The starting design was a 64-residue minibinder that laid one of its strands along a strand of its target, an ATP-dependent DNA helicase from Linum (the sequence here may be a single domain). All structures and binding outcomes below were computed, and none was measured.

Target sequence: MSTYLVERAILAPHNDTVAAINNYVLGLFPGEEVSYFSSDSLEIDAKNQHVEEGDYTVEFLNSLKIGNFPKHELKLKLGCPVILLRNLDQSTGLCNGTRMIVKRLGKWFVEVQILTGTHVGDTVFLPRLSLSVHYKSLNSTLVRRQYPIALSYAMTINKSQGQTLNHVGICLQRQVFSHGQLYVAMSRVTSERGLKILCCDSQGKPVKTMQNIVFTEIFE

Starting binder: QELLYEVDVSDVISFDPFVVDDKLIKEFFRKDGTIITVTLPAGYYFGIKRGNIWRFYLYDPSLN

Predicted complex (target, then binder):
């Protein structure tokens, strides 16, 4: 099972498509779903006197969708693949982009096993961290206390850079994409046989109506 | 990251951390029925197990 997940990923051009696919795929596997909710706050820059504590709600902060940042509601199951979103310690193989599989889900911890890099097989005990990201719309810093991981059944095409996969499903929720993004996705597979192009609905569910389209000019 | 604590768990049957008043408490339930309790000050910790040794590190974001 874990070897199967290491070699496969679904690639999509947009973070909202990736999120929809991850939620859909998680729902297909048996087992109890555990949700981990973040604690969010806004750190207002002393130089930004136009933003006050009453200008936003906690519910608004919880709703923000930010790339390479953990979700407010992190839904996990035993055996699901996750990707590390921050560098914890490079010498022990815990880097941004390290892929892992969930082994235990506790009230106060998430236990994972490393799947990529030089420390494959190590068991890791993860805590929640206070993570910060500048949010341009508020010209302020969002501080989120959450586990520094995300589901990785699917990832964006850009996030897949540096990964080599035996089997790749490319999900086209919309008919519009850049040729650069498609080229990067196709370069992740070792052969044309490991490539499958999917059409997905707004909830990340594959639809049956898309014909296989072969982009032979990329392999030439 | 600074190694803060390590423990041999070859004779441990279970291990669960929890938080009390912003302190991380780790209890190791051994095969002979004894419990090893470790209380750490407030902070962010990650652990790595290799073989039968758990190593716990204090996470310092300034080191990355």
């Amino acid at each position: 099972m874990s070897t199967y997940l290491v070699e496969r990923a679904i690639l999509a051009p947009h973070n909202d498509t990736v999120a929809a696919i991850n939620n859909y795929v998680l729902g297909l596997f048996p087992g109890e779903e555990v949700s981990y909710f973040s604690s969010d706050s806004l750190e207002i820059d002393a130089k930004n006197q136009h933003v006050e504590e009453g200008d936003y709600t906690v519910e608004f902060l919880n709703s923000l969708k930010i790339g390479n940042f953990p979700k407010h509601e992190l839904k996990l199951k035993l055996g699901c693949p996750v990707i590390l979103l921050r560098n914890l310690d490079q010498s022990t193989g815990l880097c941004n982009g390290t892929r892992m599989i969930v082994k235990r889900l506790g009230k106060w911890f998430v236990e994972v096993q490393i799947l990529t890099g030089t420390h494959v097989g190590d068991t890791v005990f993860l805590p929640r961290l206070s993570l910060s990201v500048h949010y341009k719309s508020l010209n302020s810093t969002l501080v989120r206390r959450q586990y520094p991981i995300a589901l990785s059944y699917a990832m964006t095409i850009n996030k897949s850079q540096g990964q080599t996969l035996n089997h790749v499903g490319i999900c086209l929720q919309r008919q519009v994409f850049s040729h650069g993004q498609l080229y990067v996705a196709m370069s992740r597979v070792t052969s044309e046989r490991g490539l499958k192009i999917l059409c997905c609905d707004s909830q990340g569910k594959p639809v049956k109506t898309m014909q296989n389209i072969v982009f032979t000019e990329i392999f030439e | 990251q600074e190694l803060l604590y390590e423990v041999d768990v070859s004779d441990v049957i279970s291990f669960d951390p929890f938080v009390v008043d912003d302190k991380l408490i780790k209890e190791f339930f051994r095969k002979d029925g004894t419990i090893i309790t470790v209380t750490l000050p407030a902070g962010y910790y990650f652990g790595i197990k290799r073989g039968n040794i758990w190593r716990f590190y204090l996470y310092d974001p300034s080191l990355n």

Binder Gly47 and Lys49 paired backbone to backbone with target Phe125 and Thr123. On the same binder strand, Phe46 and Ile48 rested against target Leu94, while Arg50 formed a salt bridge with target Asp122. Another strand, bearing binder Phe15 through Val19, covered target Arg104, Trp108, Phe109 and Phe125, and loops added contacts around these strands. Each variant was compared with the parent sequence, meaning the best design up to that point.

Gly47→Ala reduced predicted binding. The glycine had hydrogen-bonded to the backbone of target Phe125, and with alanine the binder could not be placed reliably. Even a methyl group may crowd the paired strands here.

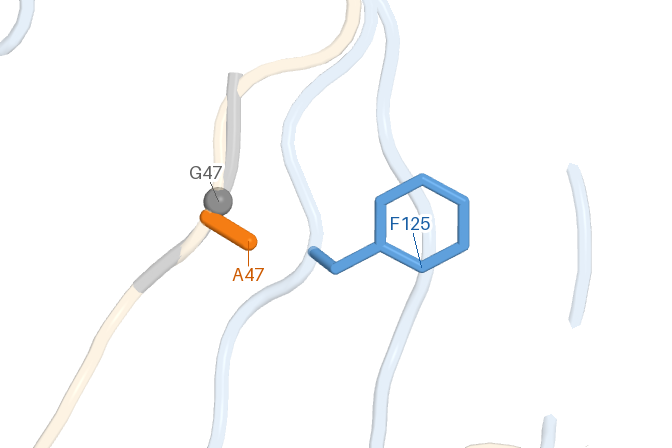
Gly47→Ala beside target Phe125, with the old side chain in gray, the new one in orange and target residues in blue. Only one of the repeated predictions is pictured each time, with dashes for its possible hydrogen bonds; the discussion ignores those that don't recur across predictions.

Gln1→Met, at the binder's N-terminus, was expected to reduce affinity. Glutamine had hydrogen-bonded to the backbone of target Leu88 and lain against Asp89. The variant gave no trustworthy structure, but methionine lacks glutamine's amide, so loss of that polar link is a plausible cause.

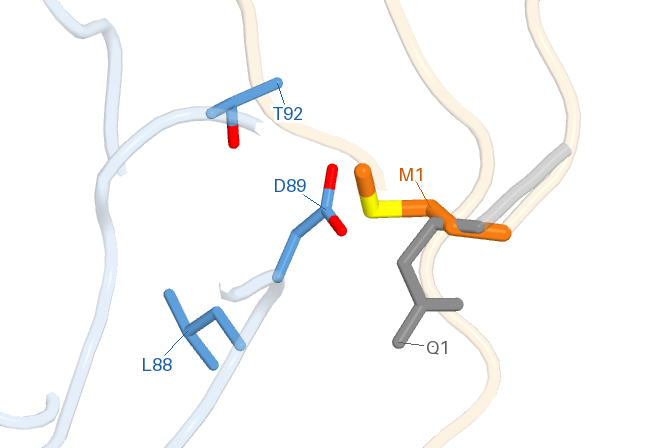
Gln1→Met near target Leu88, Asp89 and Thr92.

With Ile48→Asn, predicted binding was reduced. Isoleucine had reached from the pairing strand to target Thr92 and Leu94, whereas the variant's position on the target was uncertain. A polar amide is probably a poor substitute for branched hydrocarbon against leucine.

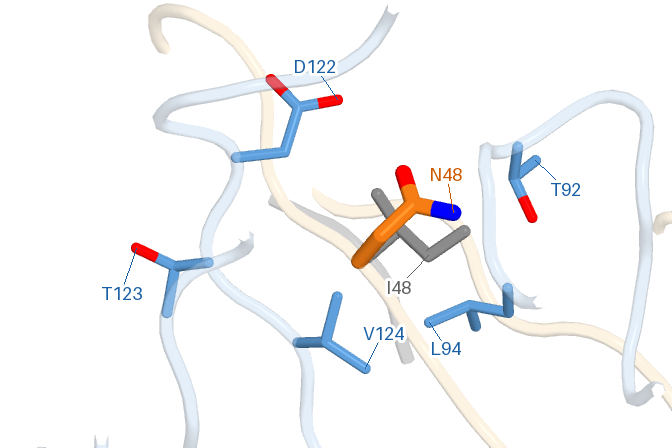
Ile48→Asn with target Thr92, Leu94 and Asp122 through Val124.

Tyr44→Leu left predicted binding about unchanged. This loop tyrosine had touched target Arg128, Leu129, Ser130 and Arg145, with a hydrogen bond to Ser130, while leucine only grazed Arg128 and Leu129. The ring apparently contributed less than its contacts suggested. The parent sequence kept tyrosine.

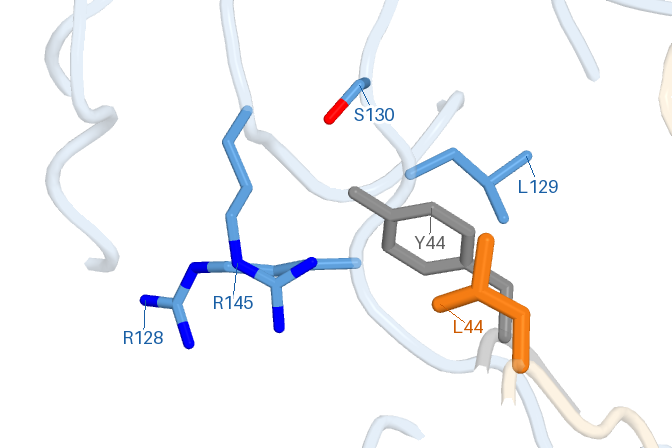
Tyr44→Leu among target Arg128, Leu129, Ser130 and Arg145.

Back on the pairing strand, Lys49→Val reduced predicted binding. Lysine's contact had been a backbone hydrogen bond with target Thr123, which valine could in principle also make, yet no dependable binding mode emerged. The contacts do not explain the loss.

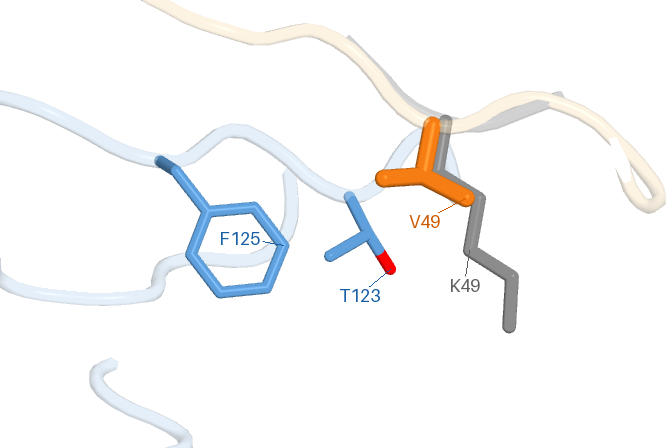
Lys49→Val next to target Thr123 and Phe125.

The Gly47→Phe variant was expected to have reduced affinity. As with alanine, the glycine's pairing with target Phe125 gave way to an uncertain placement. An aromatic ring might seem a natural partner for the target's phenylalanine, but there was probably no room for one.

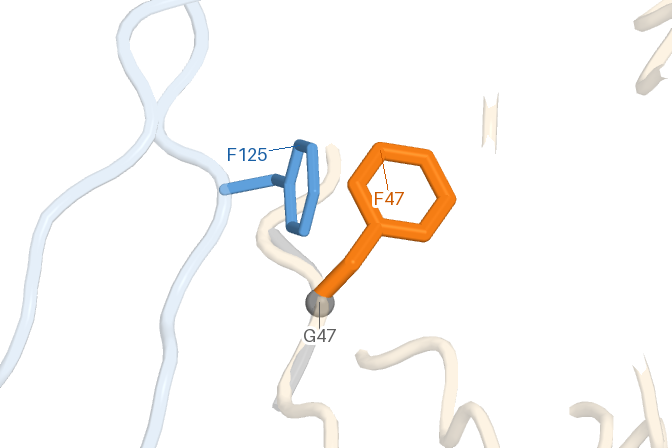
Gly47→Phe opposite target Phe125.

After Lys26→Thr, predicted binding was essentially unchanged, and the edit was not kept. From its strand, lysine had only brushed target Phe125, and threonine made no lasting contact. Elsewhere, binder Phe15 gained packing against target Arg104, while binder Pro17 and Tyr44 lost some of theirs, with no evident net effect.

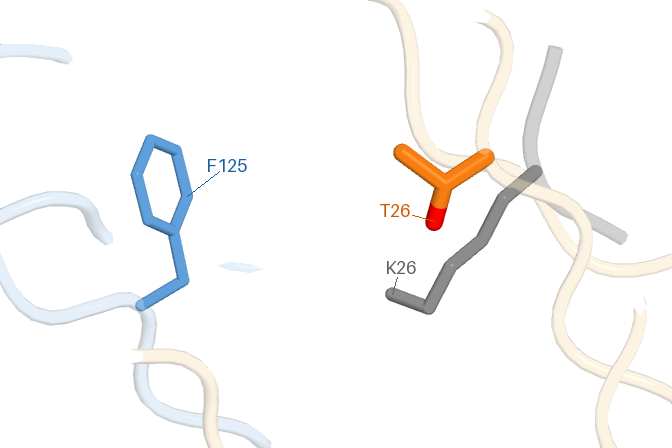
Lys26→Thr near target Phe125.

Pro17→Ala improved predicted binding and became part of the parent sequence. Proline had touched target Phe109 and Phe125, and alanine kept only Phe109. However, binder Phe15 now settled against target Arg104 and Phe109, and binder Asp22 gained a salt bridge with target Arg145, even as binder Tyr44 shed much of its packing. Proline restricts the backbone and lacks an amide hydrogen, so removing it may have let this strand sit more comfortably.

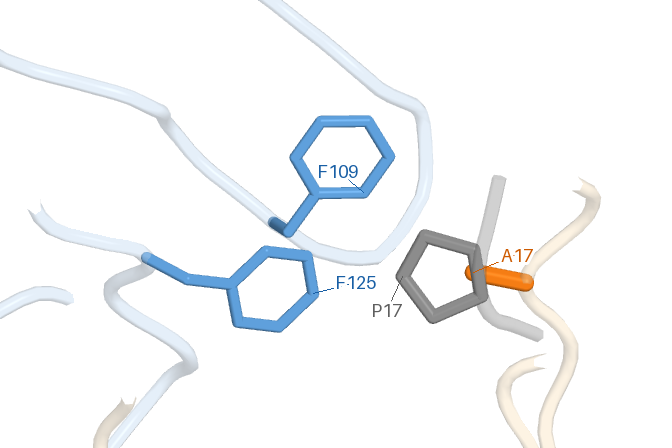
Pro17→Ala with target Phe109 and Phe125.

On this new parent sequence, Arg50→Ile sharply reduced predicted binding. Arginine had supplied a salt bridge to target Asp122 and a hydrogen bond to His119, but isoleucine scarcely reached the aspartate. Binder Ala17 also lost target Phe109, and binder Lys26 lost a salt bridge with target Glu111. A new backbone hydrogen bond from binder Gly43 to target Arg128 did not compensate. The target's acidic side chain seems to call for a long, positive partner.

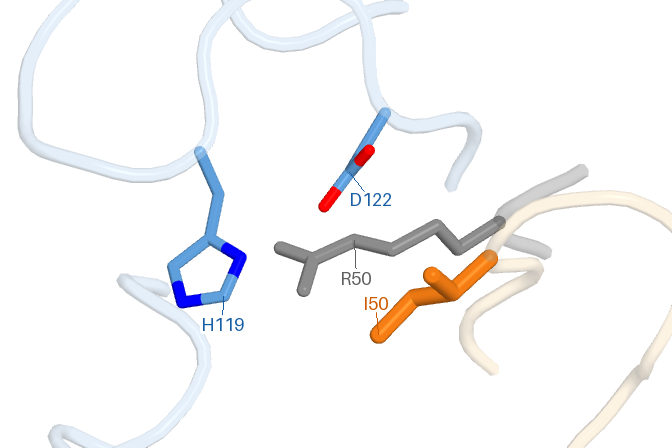
Arg50→Ile beside target His119 and Asp122.

Gly47→Phe, now tried with Ala17 in place, was expected to reduce affinity greatly. Once again, replacing the glycine paired with target Phe125 left no reliable complex, consistent with a space too tight for a side chain in either background.

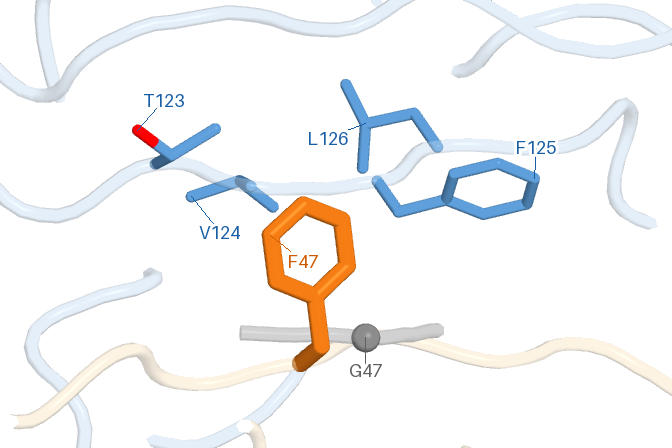
Gly47→Phe laid onto the parent sequence's pose, with target Thr123, Val124, Phe125 and Leu126.

Lys49→Arg left predicted binding roughly unchanged, so lysine stayed. Arginine preserved the backbone hydrogen bond with target Thr123. Taken with the valine result, this suggests that the position prefers a long, flexible or positively charged side chain, although these variants cannot separate those properties.

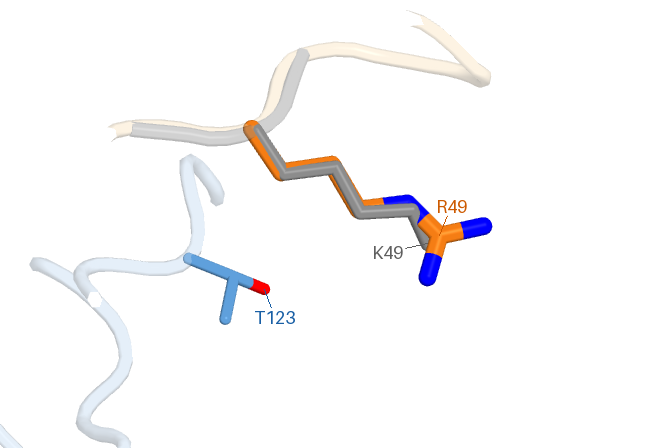
Lys49→Arg alongside target Thr123.

Phe15→Glu was expected to enhance affinity and was carried forward. The phenylalanine had leaned on target Arg104 and Phe109, whereas glutamate formed a salt bridge with Arg104. There were apparent costs: Glu15 sat near the like-charged target Glu111, and binder Lys26 lost its bridge to that residue and lay close to the positive target Arg104. Pairing the arginine with an opposite charge presumably outweighed them.

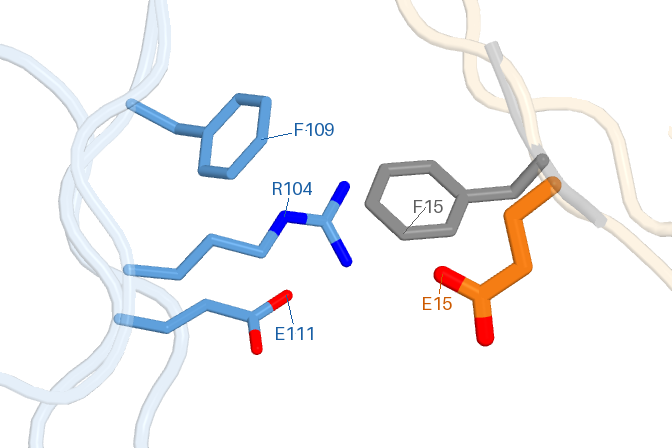
Phe15→Glu with target Arg104, Phe109 and Glu111.

With Tyr45→Ser, predicted binding was greatly improved, and the edit joined the parent sequence. Tyrosine, on the pairing strand, had pressed against target Phe125 and Pro127, while serine only skimmed Pro127 and Leu129. Meanwhile, binder Leu24 gained contact with target Pro127, and binder Trp54 with target Val124. The bulky ring may have been holding other binder residues off the surface, so that a smaller side chain allowed a closer overall fit.

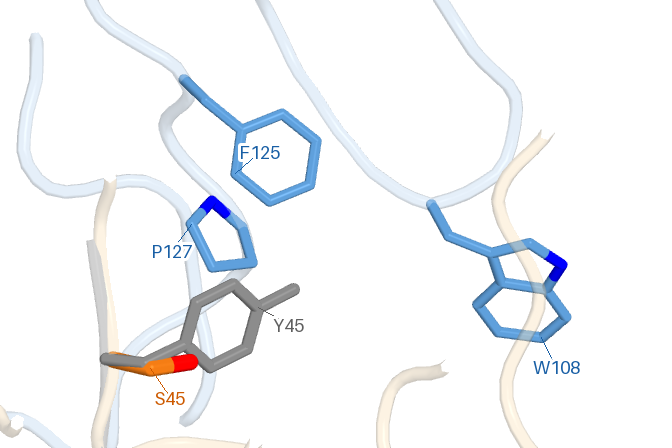
Tyr45→Ser near target Trp108, Phe125 and Pro127.

Leu24→Val made no appreciable difference to predicted binding and was not retained. Both side chains reached from their strand to target Phe125 and Pro127, and the variant added packing between binder Arg50 and target His119. This hydrophobic patch appeared to accept either aliphatic residue.

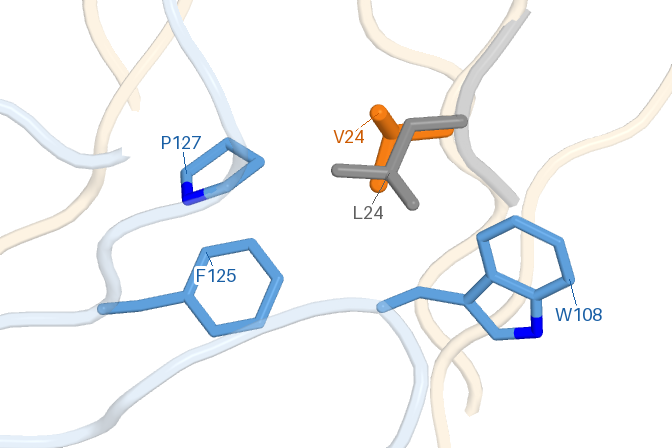
Leu24→Val with target Trp108, Phe125 and Pro127.

For Gly43→Asp, in the loop leading into the pairing strand, predicted binding was about unchanged. Aspartate kept glycine's backbone hydrogen bond with target Ser130, added packing against Leu129, Ser130 and Arg145, and formed a salt bridge with Arg145. Why these additions brought no gain is unclear, though the cost of stripping water from charged groups can cancel their attraction. Glycine stayed.

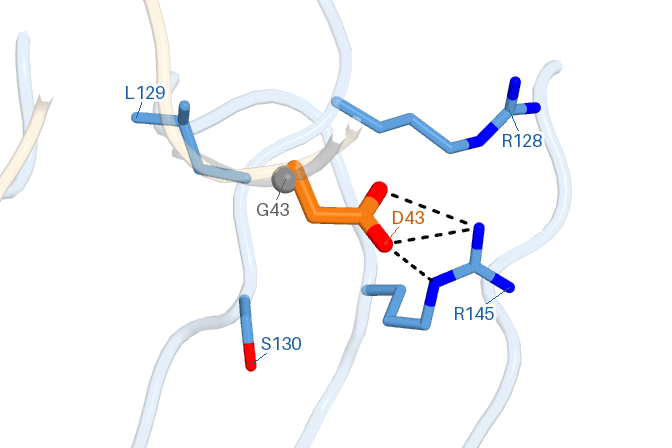
Gly43→Asp among target Arg128, Leu129, Ser130 and Arg145.

The best design overall carried Pro17→Ala + Phe15→Glu + Tyr45→Ser. Its predicted binding was greatly improved over the start, and its interface was modelled with confidence.

Final binder: QELLYEVDVSDVISEDAFVVDDKLIKEFFRKDGTIITVTLPAGYSFGIKRGNIWRFYLYDPSLN

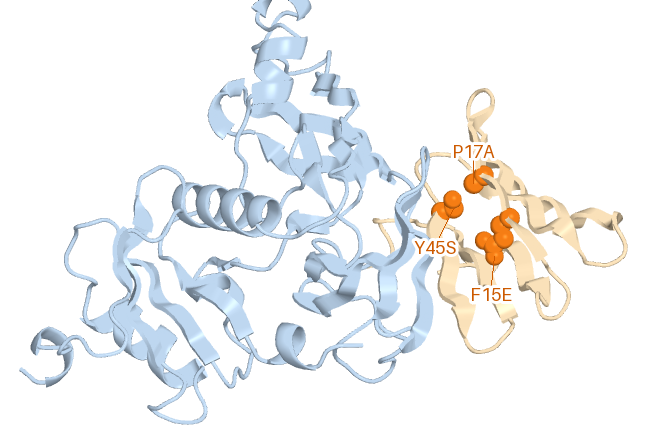
The whole final complex, with the target in pale blue, the binder in pale orange and side chains that differ from the start as orange spheres.

For this target, the predictions favor a binder strand that pairs with target Thr123 and Phe125. Along that strand, they prefer glycine at position 47, a hydrophobic residue such as isoleucine at 48, lysine or arginine at 49, and arginine at 50 to meet target Asp122. Small serine is favored over tyrosine at binder position 45, with binder Leu24, Trp54 and Phe56 covering target Phe125. Around this core, the preferred binder residues are glutamine at 1 for the backbone of target Leu88, glutamate at 15 for target Arg104, and alanine at 17 against target Phe109.

Binder positions 24, 26, 43 and 44 tolerated the substitutions tried. The predictions argue against adding a side chain at 47, and against methionine at 1, proline at 17, asparagine at 48, valine at 49 and isoleucine at 50.